# A nanobody against the TrpR-like protein YerC/YecD

The target is YerC/YecD, a TrpR-like protein from Clostridia; the sequence may represent just one domain.

Target: MTKERFPDSAMRTLFAAILALETEAECQAFFTDLCTMSELKSLSQRLMVAALLRQQRTYGEITEATGVSAATISRVSRAMNYGEEGYQLILDRLVGCEVEKDAEIK

Starting nanobody: QVQLQESGGGLVQAGGSLRLSCAASGTISSIFNMGWYRQAPGKERELVAGIWNFGAPFYADSVKSRFTISRDNAKNTVYLQMNSLKPEDTAVYYCAAVSSEYRLTTYWGQGTQVTVSS

The site combines helical surface around target M48–Q55 and L91–V95 with neighbouring loops, including target L21–T23 and the stretch from G96 onward. Numbering is sequential along each chain and follows no antibody scheme. All structures and binding effects here are computed, not measured. Each mutant is compared with the parent, the best design so far, and residues are the nanobody's unless marked as the target's.

## CDR1 and CDR2 on the target's helices

The first mutant combines N33R and W52L. N33 hydrogen-bonds to the backbone of target L94, while W52 lies against target A51, L91, L94 and V95. Predicted binding is sharply reduced, and no reliable pose emerges. Arginine may be too long for asparagine's place and leucine too small to cover the hydrophobic patch, but the effects cannot be separated.

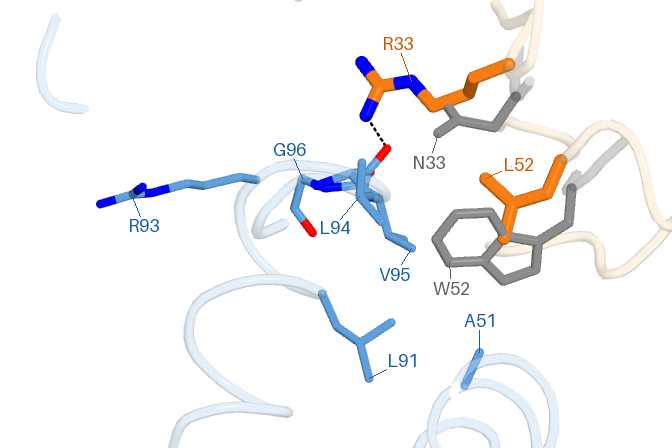
N33R and W52L near target A51, L91, L94 and V95, with old side chains gray, new ones orange and target residues blue. Throughout, dashed lines are the polar contacts of just the one model drawn; the text follows the consensus of the predictions, so the two can differ.

Next come Y59R and S100G. The Y59 backbone hydrogen-bonds to target Q55, and S100, in CDR3, holds target E24 through both backbone and side chain. The mutant comes out behind in the prediction. Both positions now only graze their partners. Glycine has no hydroxyl to offer the glutamate and may loosen the loop, though Y59R could share the cost.

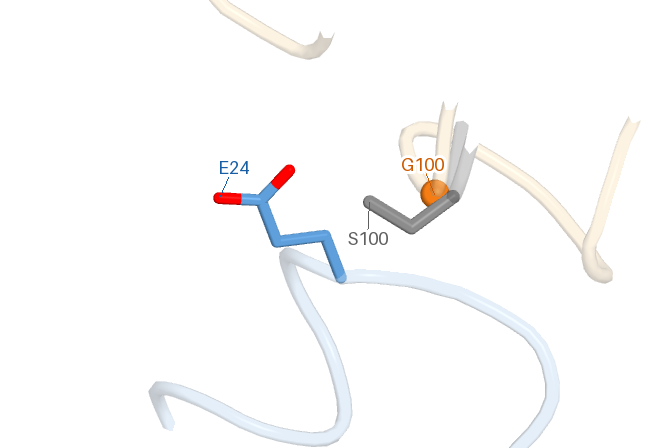
S100G beside target E24.

S30T changes a serine that just brushes target E24, and F58L replaces a ring resting on target Q55 and V95. The predicted effect is strongly negative, with no dependable placement of the nanobody. Losing the broad aromatic face seems the likelier cause, although the threonine is not tested alone.

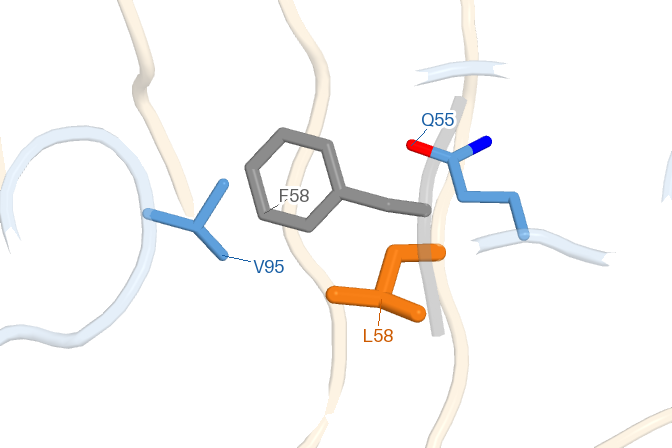
F58L with target Q55 and V95.

## CDR3 and the backbone around target L94

V98R and L104I both alter CDR3, where V98 has only slight contact with target L94 and V95, and L104 packs against target R93 and L94. Predicted binding is improved, and this mutant becomes the parent. R98 hydrogen-bonds to the backbone of target R93 and L94 and lies along L94 and V95, while I104 retains little contact. A56 also meets target L52, and R103 stops packing on target E22. Carbonyls at a helix end often lack partners, so a long, positive donor plausibly explains the gain, though neither edit is isolated.

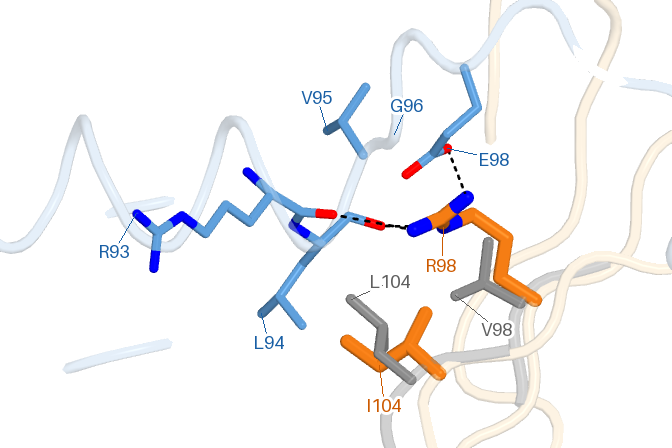
V98R and L104I beside target R93–G96 and E98.

N33D and I104N follow, changing the residue bonded to the target L94 backbone and one that skims the same leucine. Together they are expected to hurt badly. D33 loses the hydrogen bond, N104 stays marginal, and the Y59 bond to target Q55 goes, although R103 packs on target E22 again. Aspartate has asparagine's shape but cannot donate to a carbonyl, which may account for much of the loss.

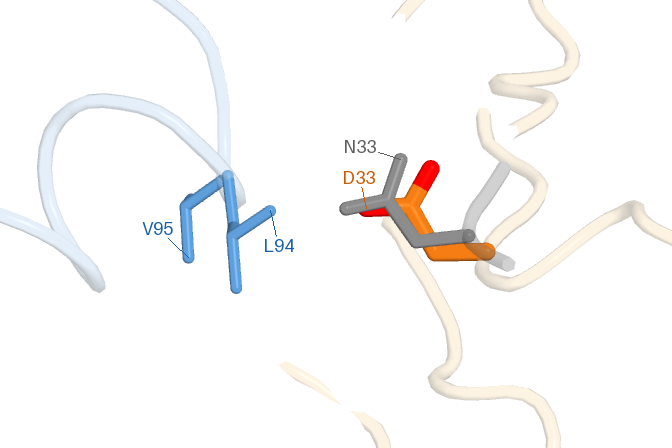
N33D next to target L94 and V95.

F32Y adds a hydroxyl to a ring lying on target L94, and S100T adds a methyl to the serine gripping target E24. Predicted binding is essentially unchanged, so the parent stays. In a shifted pose, Y32 bonds to the target L94 backbone, and T100 keeps a side-chain bond to target E24 but not the backbone one. R98 trades its bonds to target R93 and L94 for one to V95, and S30 loses a bond to target E24. Gains and losses appear to cancel.

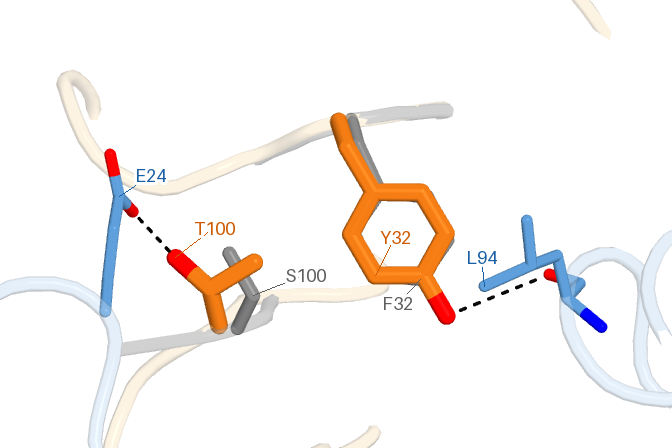
S100T and F32Y with target E24 and L94.

S29F and P57A arrive with the reversions R98V and I104L. S29 has no consistent contact, P57 grazes target Q55 and R57, R98 bonds to the target R93 and L94 backbone, and I104 skims target L94. This mutant is far inferior by the score and finds no convincing pose. Removing the arginine's bonds may matter, as may freeing CDR2 from its proline.

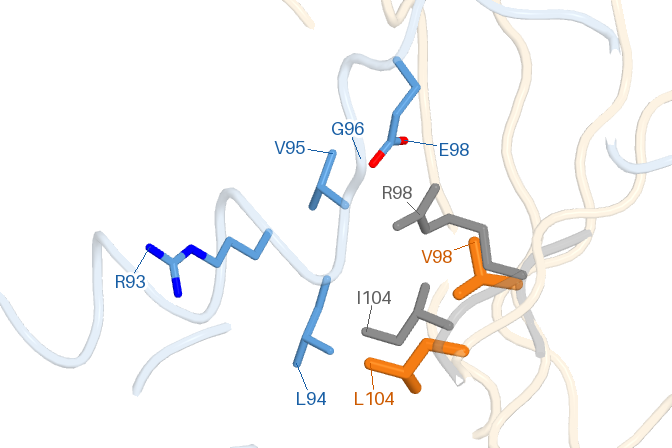
R98V and I104L overlaid on the parent's pose, near target R93–G96 and E98.

The same P57A, R98V and I104L are then combined with N33L, so two side chains bonded to the target L94 backbone change together. Again the prediction puts the mutant far behind. The pose moves: L33 packs on target V95 and L104 on target L94, but V98 makes little contact, and A56 and Y59 lose their CDR2 contacts. Added hydrophobic packing seems a poor substitute for hydrogen bonds here.

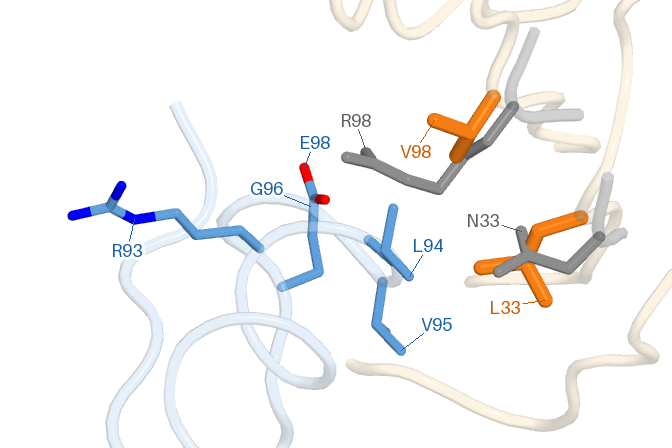
R98V and N33L beside target R93–G96 and E98.

## The CDR2 aromatics and the CDR3 loop

W52F shrinks the ring covering target A51, L91, L94 and V95, while Y102H changes one resting on target T23. The predicted effect is neutral, and neither edit is kept. F52 reaches all of that patch except target L91, and H102 stays on target T23. As the pose shifts, framework Y37 and L47 pick up target V99 and C97, while Y59 loses its bond. A smaller aromatic apparently suffices at 52 in this pairing.

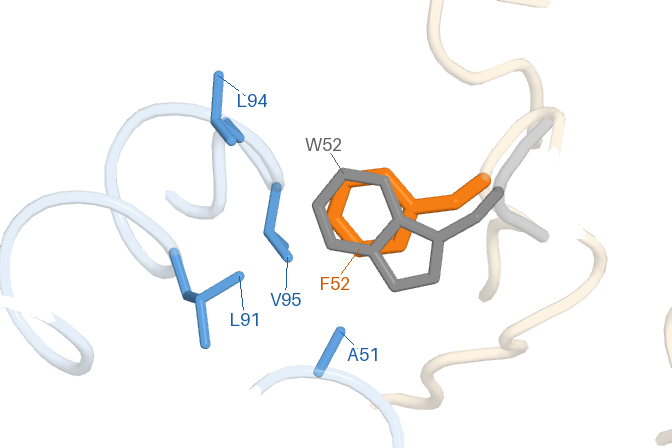
W52F against target A51, L91, L94 and V95.

R103L and I104L change neighbours that only lightly touch target E22 and L94, respectively. The mutant comes out ahead in the prediction and takes over as parent. L103 packs on target E22 and makes a backbone-to-backbone hydrogen bond with it, whereas L104 remains peripheral. Since that bond needs no particular side chain, the benefit may lie in how the loop sits.

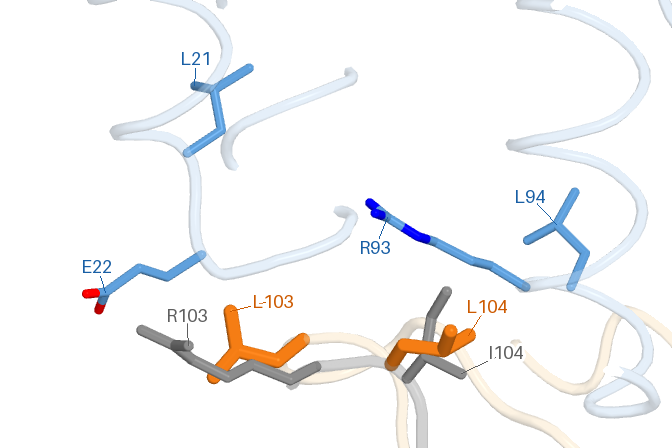
R103L and I104L near target L21, E22, R93 and L94.

F58Q puts a polar side chain where the ring meets target Q55 and V95, and R98F puts a ring where arginine bonds to the target R93 and L94 backbone. Predicted binding falls steeply, leaving no trustworthy pose. Either edit could be responsible, since glutamine offers less hydrophobic surface and phenylalanine's side chain has no donor.

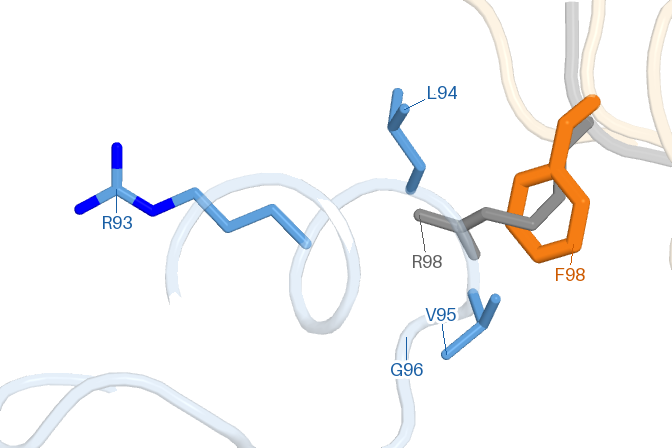
R98F overlaid on the parent's pose, beside target R93–G96.

F58V shortens that same contact with target Q55 and V95, and L103F enlarges the residue lying on target E22. The predicted effect is heavily negative, and the complex has no well-defined arrangement. Valine probably cannot span what phenylalanine covers, though a bulky ring at 103 might also disturb CDR3.

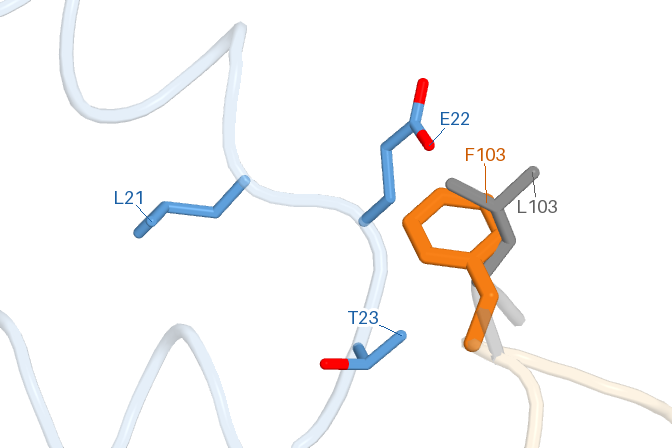
L103F overlaid on the parent's pose, near target L21, E22 and T23.

W52F, F58Y, R98V and Y102R act across the site. The old residues contact the target's hydrophobic patch, its Q55 and V95, its R93–L94 backbone, and its E22 and T23, in that order. The combination is expected to hurt greatly and yields no reliable pose. W52F was tolerated earlier, so suspicion falls mostly on the others, but even the added hydroxyl at 58 cannot be judged separately.

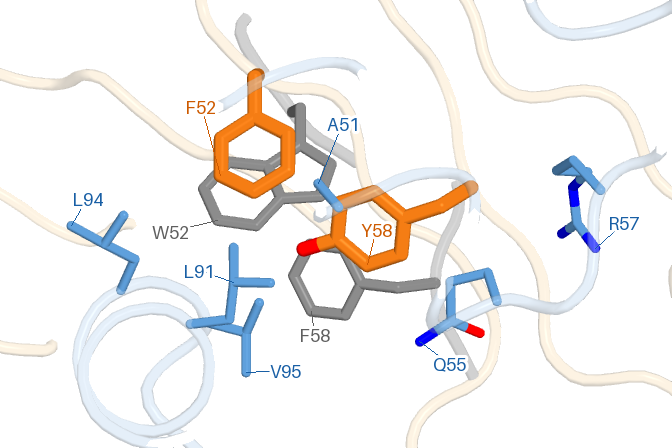
W52F and F58Y with target A51, Q55, R57, L91, L94 and V95.

N33R and W52L now return on the current parent, where N33 still bonds to the target L94 backbone and W52 still covers the patch. The mutant is much inferior by the score, once more without a credible pose. The changes in CDR3 evidently do not compensate for this pair.

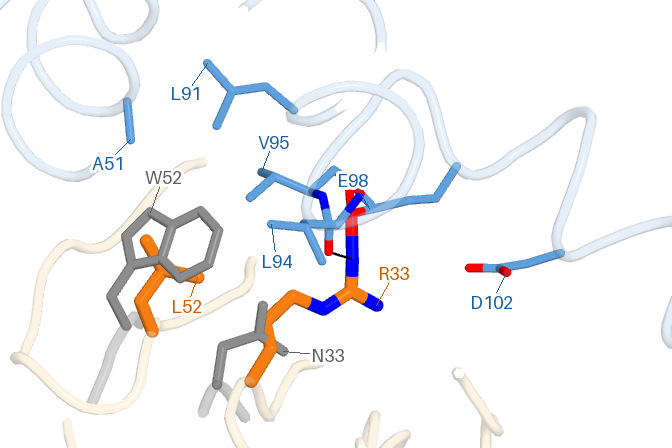
W52L and N33R with target A51, L91, L94, V95, E98 and D102.

## The acidic edges and the adjoining backbone

S30N, Y102H, L103K and T106S are made together. S30 hydrogen-bonds to target E24, Y102 packs on target E22 and T23, L103 holds target E22, and T106 has no regular partner. The predicted effect is positive, and all four pass into the parent. N30 keeps the bond to target E24, H102 rests on target T23, K103 preserves both contacts with target E22, and S106 grazes target E100. R98 moves its bonding to the target G96 backbone. Lysine may suit these acidic surroundings, but no salt bridge appears, and the contacts do not clearly explain the gain.

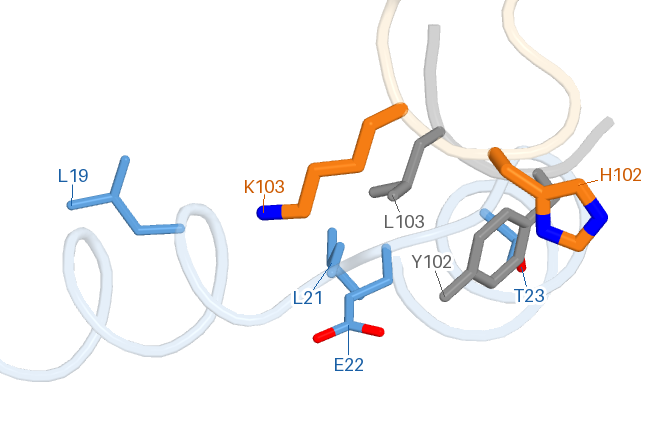
L103K and Y102H beside target L19, L21, E22 and T23.

S100A removes the hydroxyl bonded to target E24, and S106K lengthens a residue that brushes target E100. Predicted binding is reduced. A100 keeps only its backbone bond, E101 loses its own backbone bond to target E24, and K106 merely grazes target E98, though R98 regains a bond to target R93. With the glycine and threonine mutants, this suggests that a hydroxyl at 100 is useful.

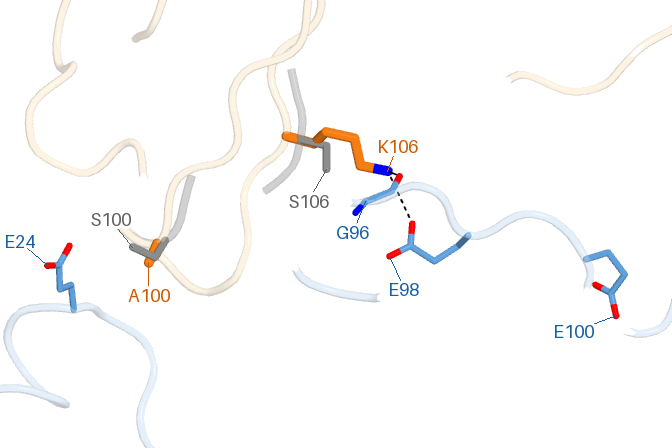
S106K and S100A with target E24, G96, E98 and E100.

S29D, N33V, R98V and H102Y change a residue without steady contacts, the two bonded to the backbone of target L94 and G96, and the ring on target T23. This mutant comes out well behind in the prediction, so the parent stands. Both valines make only glancing contact, and Y37 stops packing on target V95 and C97. D29 remains unengaged and Y102 stays on target T23, which points to the lost donors as the likely cause.

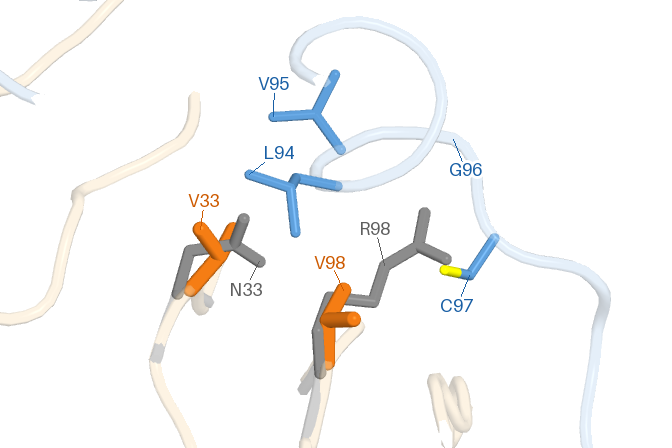
R98V and N33V beside target L94–C97.

## The interface as a whole

The best design carries S30N, V98R, Y102H, R103K and T106S relative to the start. Its predicted binding is greatly improved, with moderate confidence in the modelled interface.

Final nanobody: QVQLQESGGGLVQAGGSLRLSCAASGTISNIFNMGWYRQAPGKERELVAGIWNFGAPFYADSVKSRFTISRDNAKNTVYLQMNSLKPEDTAVYYCAARSSEHKLTSYWGQGTQVTVSS

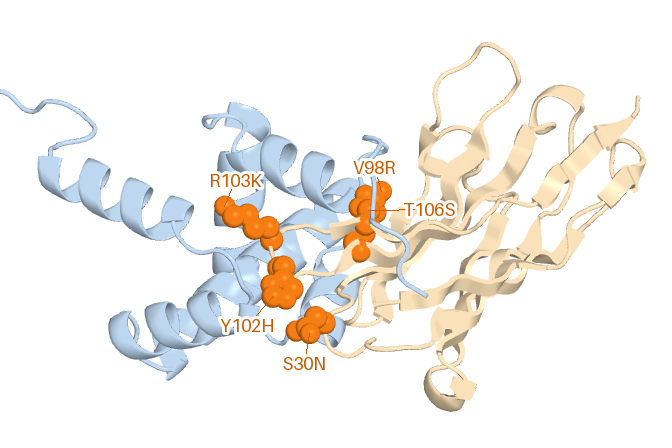
The final complex, with the target pale blue, the nanobody pale orange and side chains that differ from the start as orange spheres.

The predictions favor aromatic cover for the target's helices: tryptophan or phenylalanine at 52 and phenylalanine at 58, with F32 and F54 alongside. They favor hydrogen-bond donors facing the target's R93–G96 backbone, namely N33 and R98, supported by framework Y37. Along target E22–E24, they favor CDR3 backbone pairing, a small hydroxyl-bearing residue at 100, a ring at 102, and lysine or leucine at 103.

The changes to avoid are nonpolar residues at 33 or 98, a charge at 33, leucine at 52, loss of the hydroxyl at 100, and replacement of F58. Each was tested only alongside other edits, so these are patterns in the predictions rather than isolated effects.